# Mutations in a minibinder against an ECF-subfamily sigma-70 factor

The binder covered a largely helical surface of an ECF-subfamily RNA polymerase sigma-70 factor from Catalinimonas alkaloidigena. This surface combined aliphatic and aromatic side chains with scattered charges and extended to the target's hydrophobic C-terminal stretch. All structures and effects described here were predicted computationally, and none was tested by experiment.

Target sequence: MLSDAHLWARFQAGDREAFAAIYQRYGKLLTQYGMRLVHDKERVRDAVQDLFVYLWEKRMRLGAVRSLPSYLLISLRRQLLQARTSRYGALGLERTDESATEMSVERQLIQEQERGLALQRLTKAMEALPDRQREAIFLRYYCELDFPDVAEVMAINTRSVYKLMYKAIEHMRKNFPTLTFSLILLCLLLG

Starting 63-residue binder: SYYFENGVTERDIIRMGFRLAMDMLRFRMAGSRARGEPDSEEHLADAALLRRFERLYRRNFLQ

Helix 2 of the binder made most of the initial contacts, lying against target Leu119, Tyr141, Tyr142 and Ile169. Helix 1 reached target Gln32, and helix 3 met the C-terminal stretch. Each variant was compared with its parent, the best design at that point. Residues belong to the binder unless marked as the target's.

## Arg15 to Leu

Arg15, in helix 2, formed a salt bridge with target Glu144. The predicted outcome of substituting Leu was no real change in binding, and the parent was kept. Leu15 made no steady contact, but Arg19 took up a salt bridge with the same glutamate, which may have compensated.

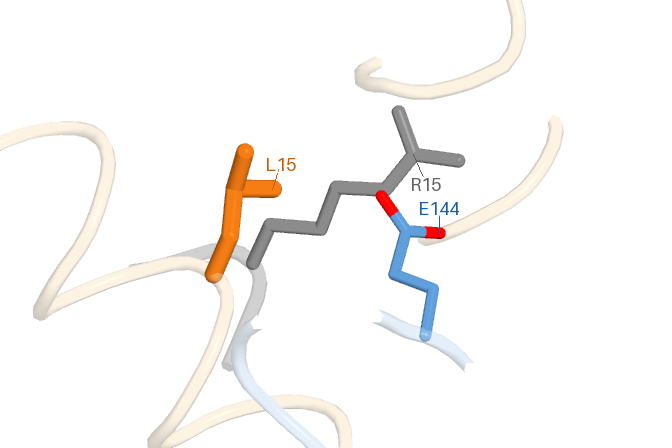
Arg15 to Leu beside target Glu144, with the old side chain in gray, the new one in orange and target residues in blue. The close-ups each come from a single predicted structure, whose polar contacts are dashed; some don't hold up in repeat predictions, and the text doesn't count them.

## Glu10 to Val and Phe18 to Ser

In helix 2, Glu10 paired with target Arg115 and touched target Leu119, while Phe18 lay against target Cys187 and Leu190. The mutations were expected to leave binding as it was, and were not retained. Val10 had no steady partner and Ser18 only grazed target Cys187. The binder shifted, however, and new contacts from Tyr3 and Phe4 possibly offset the losses.

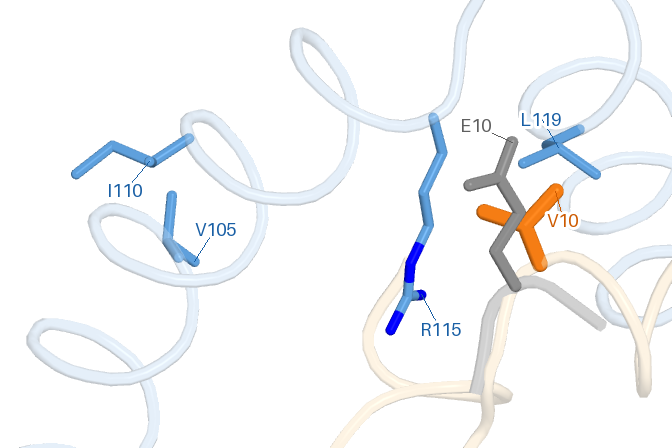
Glu10 to Val, with target Val105, Ile110, Arg115 and Leu119.

## Gly17 to Ala and Phe18 to Met

Gly17 sat in helix 2 just within reach of target Leu183 and Cys187, next to Phe18 and its contacts with target Cys187 and Leu190. Relative to the parent, the modelled variant seemed to favor complex formation, and it became the new parent. Met18 kept both contacts, and Ala17 lightly touched target Leu122, Leu183 and Leu186. Alanine may have steadied the helix while adding a methyl group among these leucines, although its effect was not isolated.

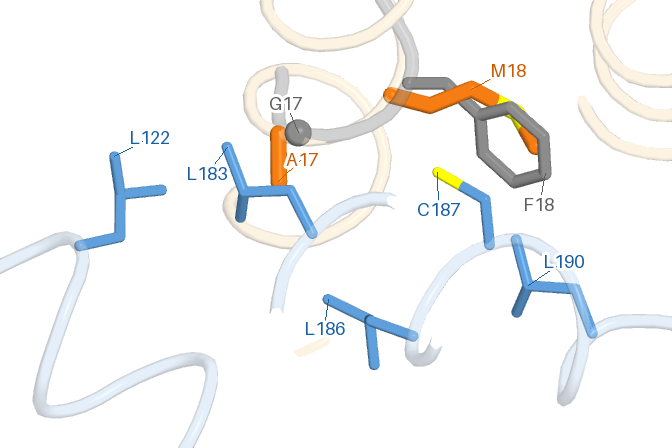
Gly17 to Ala and Phe18 to Met, with target Leu122, Leu183, Leu186, Cys187 and Leu190.

## Phe4 to Leu, Val8 to Ile and Met18 to Phe

Phe4, in helix 1, touched target Thr123, and Val8, in the following loop, touched target Gln32 and Tyr142. Met18 lay against target Cys187 and Leu190. The combination was predicted to stabilize binding and was carried forward. Leu4 made no steady contact, the restored Phe18 kept the same partners, and Ile8 additionally reached target Phe138. Fuller packing beside the target's aromatic rings plausibly helped, as might a new contact between Ile13 and target Thr123.

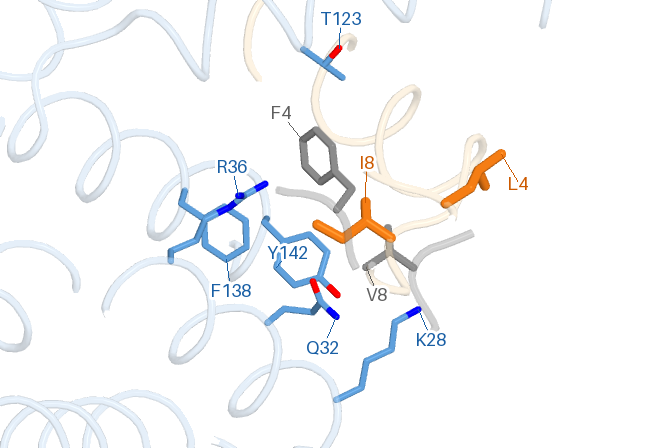
Val8 to Ile and Phe4 to Leu, with target Lys28, Gln32, Arg36, Thr123, Phe138 and Tyr142.

## Met16 to Leu, Leu20 to Phe and Asp23 to Ala

All three helix 2 residues touched target Tyr141. Met16 also met target Met126 and Tyr142, Leu20 met target Ile169, Met172 and Leu183, and Asp23 formed a salt bridge with target Arg140 and a hydrogen bond to Tyr141. Predicted binding fell sharply, and the variant was discarded. The binder could not be placed reliably, so no new contacts could be assigned. Reshaping two hydrophobic side chains while removing a polar anchor probably disrupted this central patch.

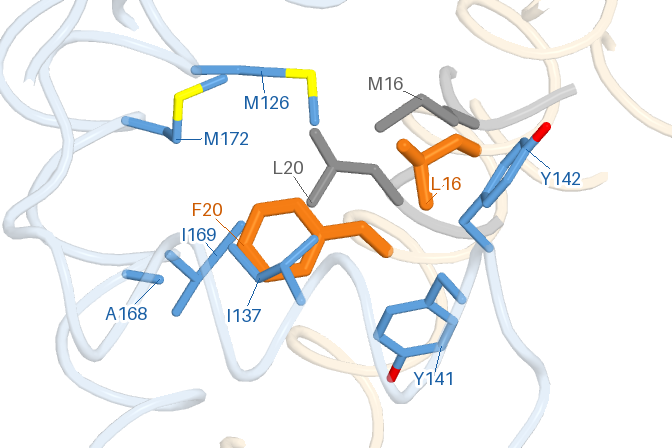
Met16 to Leu and Leu20 to Phe, with target residues including Met126, Tyr141, Tyr142, Ile169 and Met172.

## Tyr3 to Trp, Glu10 to Arg and Phe61 to Tyr

Tyr3, in helix 1, touched target Arg36 and Thr123 and hydrogen-bonded to target Glu127. Glu10 paired with target Arg115, and Phe61, in helix 3, touched target Leu190. The computed outcome was a loss of binding, so the parent stood. Trp3 lay against target Arg36, Met126 and Phe138 without the hydrogen bond, Arg10 retained only target Leu119, and Tyr61 disengaged. Any of these could have mattered, although the salt bridge had been lost earlier without net cost.

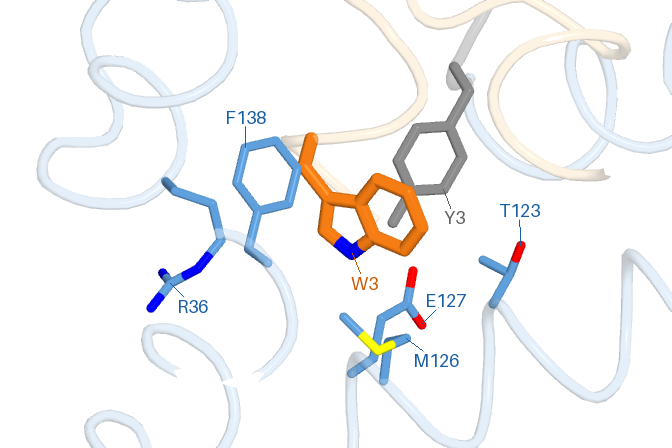
Tyr3 to Trp, with the old binder laid onto the new pose beside target Arg36, Thr123, Met126, Glu127 and Phe138.

## Asp12 to Gln and Ala17 to Pro

Asp12, in helix 2, formed a salt bridge with target Lys28 and touched target Tyr142, while Ala17 brushed the target's leucine patch. The pair was expected to weaken binding greatly and was rejected. Gln12 only grazed target Tyr142, and Pro17 met target Leu119 and Leu186. Proline lacks the amide hydrogen that a helix needs and may have distorted helix 2. Backbone hydrogen bonds from Asn6 and Gly7 to the target also disappeared.

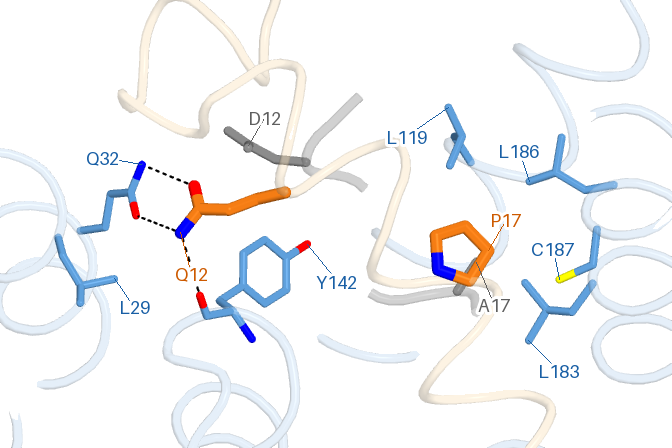
Asp12 to Gln and Ala17 to Pro, with target residues including Gln32, Leu119, Tyr142 and Leu186.

## Asn6 to Asp and Phe61 to Lys

Asn6, in helix 1, hydrogen-bonded through its backbone to target Gln32, and Phe61 touched target Leu190. In the model, these mutations seemed to disfavor complex formation, and they were dropped. Asp6 preserved the backbone bond, whereas Lys61 had no steady partner, consistent with lysine being a poor match for a leucine surface. Tyr3 also lost contact with target Thr123 and Glu127, leaving the cause uncertain.

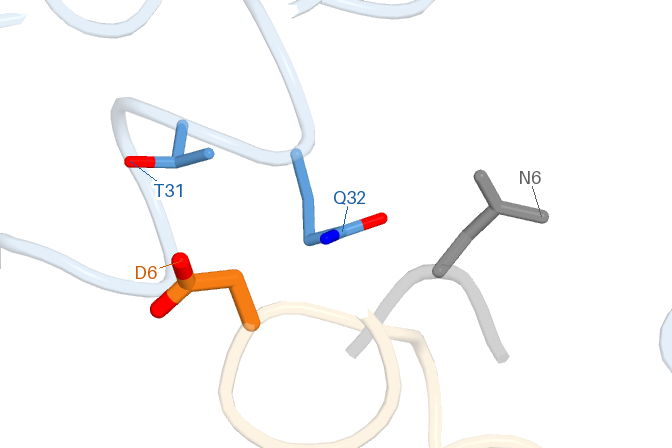
Asn6 to Asp, with the old binder laid onto the new pose beside target Thr31 and Gln32.

## Arg19 to Tyr

Arg19, in helix 2, rested on target Tyr141 and Glu144, close to the like charge of target Arg140. The mutation was predicted to destabilize binding and was not kept. Tyr19 touched all three residues, so relieving the apparent repulsion was not enough. A flexible cation may have suited the neighboring glutamate and aromatic ring better than a rigid, neutral side chain.

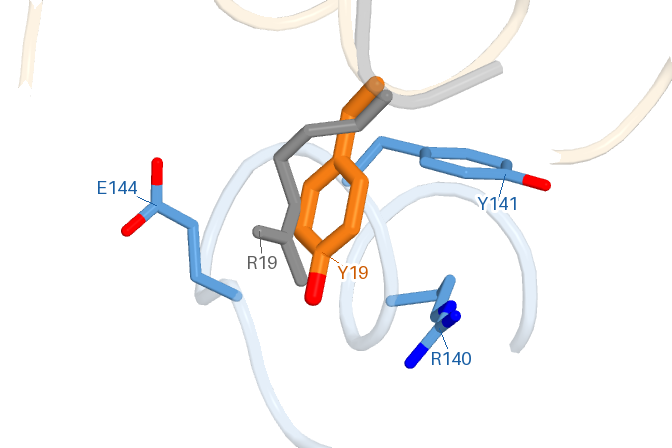
Arg19 to Tyr, with target Arg140, Tyr141 and Glu144.

## Arg15 to His and Leu56 to Asn

Arg15 paired with target Glu144, and Leu56, in helix 3, touched target Gly191. Computed binding stayed about level, and the parent remained. His15 touched the glutamate without a salt bridge, while Asn56 kept its contact and added a hydrogen bond to the backbone of target Cys187. As with Leu15, the charge at position 15 appeared dispensable.

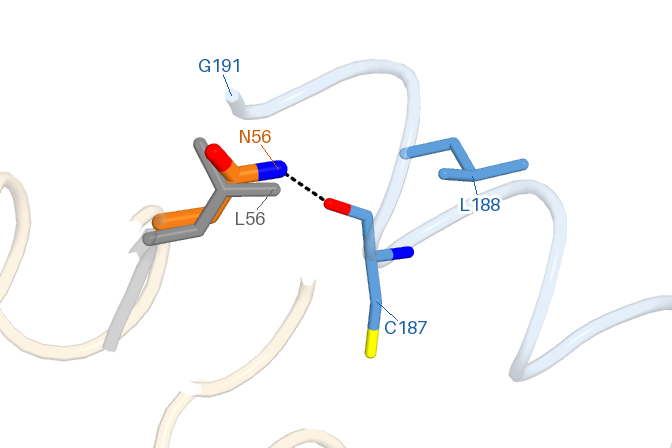
Leu56 to Asn, with target Cys187, Leu188 and Gly191.

## Phe18 to Leu and Phe53 to Met

Phe18 lay against target Cys187 and Leu190, and Phe53, in helix 3, against target Ile184 and Cys187. The predicted outcome was a loss of binding, and neither mutation was retained. Leu18 kept only target Cys187, and Met53 only target Ile184. Reduced hydrophobic coverage was a possible cause, perhaps chiefly at position 53, since an earlier variant had tolerated Ser18.

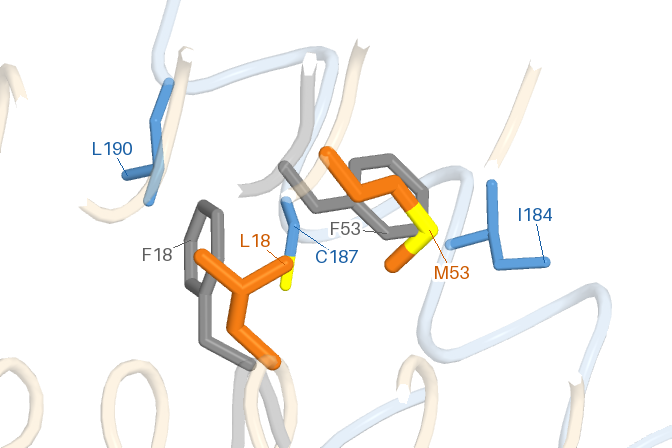
Phe18 to Leu and Phe53 to Met, with target Ile184, Cys187 and Leu190.

## Ala17 to Ile and Arg19 to Trp

Ala17 lightly touched target Leu122, Leu183, Leu186 and Cys187, while Arg19 rested on target Tyr141 and Glu144. The variant was expected to weaken binding severely and was discarded. Ile17 pressed on target Leu122 alone, and Trp19 met the same residues as Tyr19 had. A branched side chain may have crowded position 17, compounding the apparent cost of a ring at position 19.

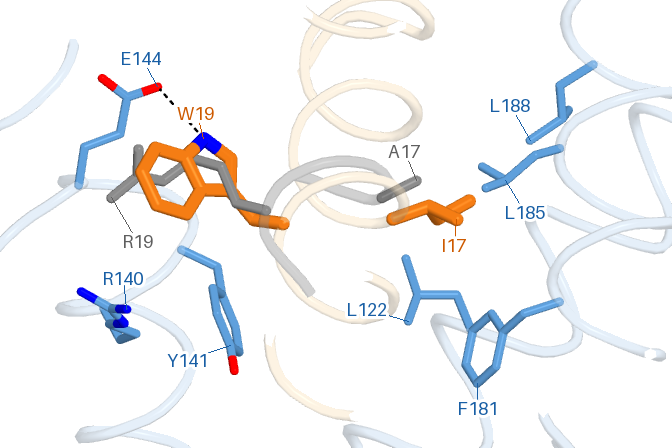
Ala17 to Ile and Arg19 to Trp, with target residues including Leu122, Arg140, Tyr141 and Glu144.

## Ile8 to Leu and Glu10 to Phe

Ile8 touched target Gln32, Phe138 and Tyr142, and Glu10 paired with target Arg115. Relative to the parent, the modelled changes seemed strongly to disfavor complex formation, and the parent was kept. Leu8 no longer reached target Phe138, while Phe10 lay on target Arg115 and Leu119 without a salt bridge. Because a variant with Val10 had been tolerated, altered branching at position 8 or added bulk at position 10 seemed likelier causes than the missing charge alone.

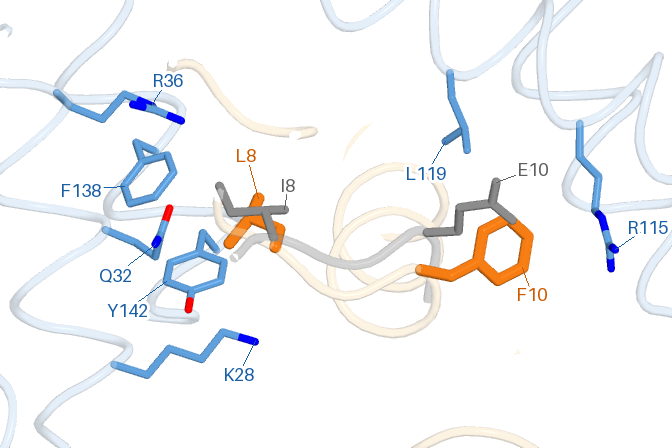
Ile8 to Leu and Glu10 to Phe, with target residues including Gln32, Arg115, Leu119, Phe138 and Tyr142.

## Tyr3 to Lys and Ala21 to Phe

Tyr3 touched target Arg36, Thr123 and Glu127, hydrogen-bonding to the last, while Ala21, in helix 2, grazed target Leu183 and Cys187. The pair was computed to destabilize binding and was rejected. Lys3 made no steady contact, Phe21 leaned on target Leu183, and the binder shifted. Losing the tyrosine or wedging a ring into a close approach could each explain the result.

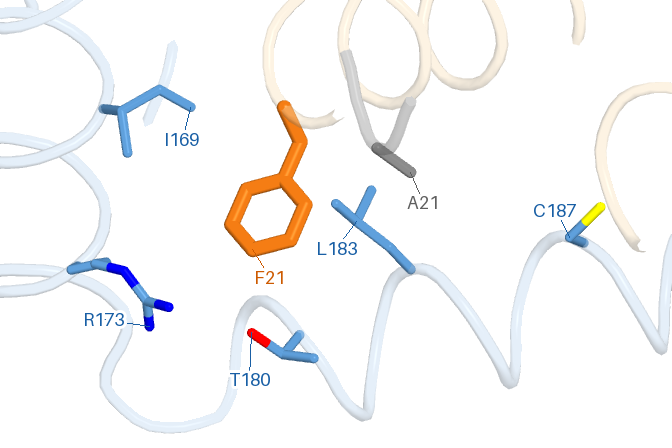
Ala21 to Phe, with target Ile169, Arg173, Thr180, Leu183 and Cys187.

## Pro38 to Glu

Pro38 lay in the loop between helices 2 and 3, with no steady target contact. Predicted binding went up, and this variant became the parent. Glu38 had no steady partner either, so the contacts did not explain the gain. An effect on the loop's conformation or the binder's overall charge was possible.

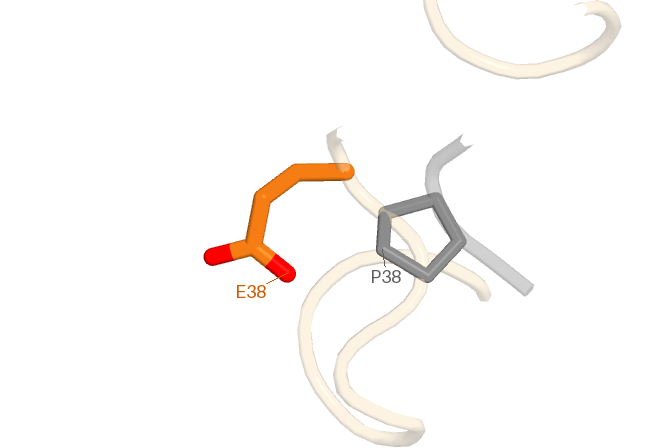
Pro38 to Glu, with no target residue close enough to be drawn.

## Phe53 to Leu

In the current parent, Phe53 touched target Ile184. The computed outcome of substituting Leu was a loss of binding, and Phe53 was kept. Leu53 met target Leu188 instead, and the distant Tyr2 lost its contacts with target Gln32, Met35 and Phe138. Together with the Met53 variant, this suggested that the ring helped to seat the binder as a whole.

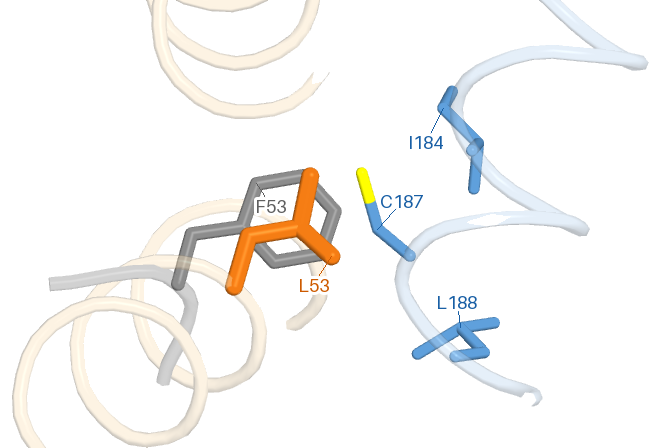
Phe53 to Leu, with target Ile184, Cys187 and Leu188.

## Arg28 to Ser and Glu54 to Gln

Neither Arg28, in helix 2, nor Glu54, in helix 3, had a steady target contact. The mutations were expected to improve binding and were carried forward. Ser28 just reached target Arg173, and Met24 gained packing and a backbone hydrogen bond with that arginine, although Phe53 left target Ile184. Removing a bulky like charge may have let the arginine approach. Gln54 stayed clear of the target, but a contribution from it could not be excluded.

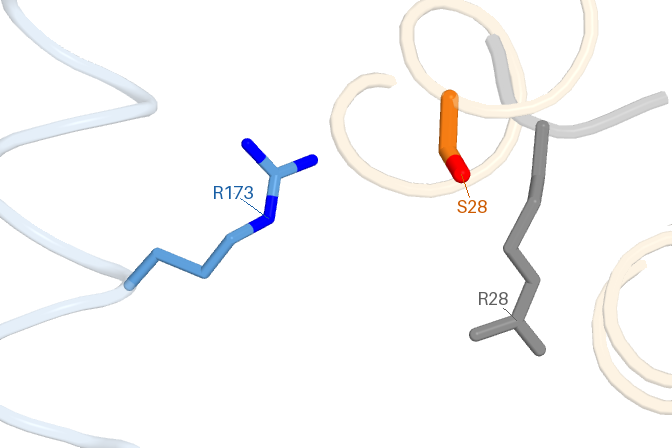
Arg28 to Ser, with target Arg173.

## Glu5 to Val and Phe27 to His

Glu5, in helix 1, grazed target Lys41, while Phe27, in helix 2, nestled among target Phe147, Met165, Tyr166 and Ile169. In the model, the pair seemed to disfavor complex formation markedly, and it was dropped. Val5 had no steady partner, and His27 retained only target Tyr166. The smaller, more polar ring probably suited this hydrophobic pocket poorly, though Tyr2 also lost contacts at the other end of the interface.

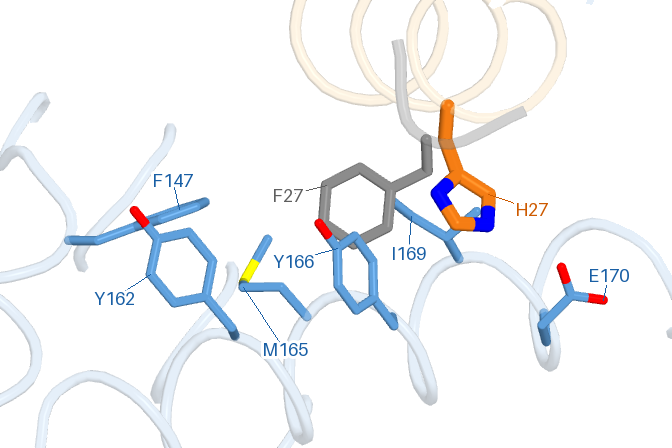
Phe27 to His, with target Phe147, Tyr162, Met165, Tyr166, Ile169 and Glu170.

## Final design and target preferences

The best design carried Phe4 to Leu, Val8 to Ile, Gly17 to Ala, Arg28 to Ser, Pro38 to Glu and Glu54 to Gln. It was predicted to bind far better than the starting design, with a confidently modelled interface.

Final sequence: SYYLENGITERDIIRMAFRLAMDMLRFSMAGSRARGEEDSEEHLADAALLRRFQRLYRRNFLQ

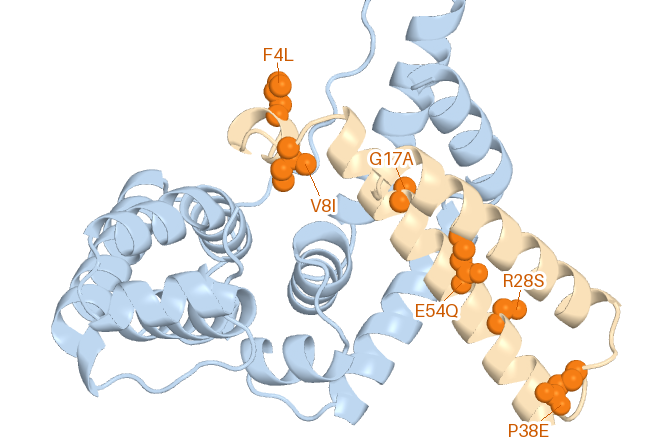
The final complex, with the target in pale blue, the binder in pale orange and side chains that differ from the start as orange spheres.

The predictions favored a hydrophobic face on helix 2, with Met16 and Leu20 against target Tyr141 and Phe27 in the pocket around target Met165 and Ile169. Asp23 supplied a complementary charge for target Arg140, and position 19 preferred arginine to an aromatic ring. Near the binder's N terminus, they favored Ile8 beside target Tyr142, Tyr3 bonded to target Glu127, and Tyr2 against target Met35 and Phe138. Small residues appeared to suit positions 17 and 21, as did a small, neutral one at position 28, near target Arg173.

The salt bridges from positions 10 and 15 seemed more negotiable. The predictions argued against proline or bulk at position 17, a polar ring at position 27, and replacing Phe53 or Phe61, even though these two made no steady contact in the final model. Most of these preferences came from combined mutations and were therefore less certain than those isolated at positions 19, 38 and 53.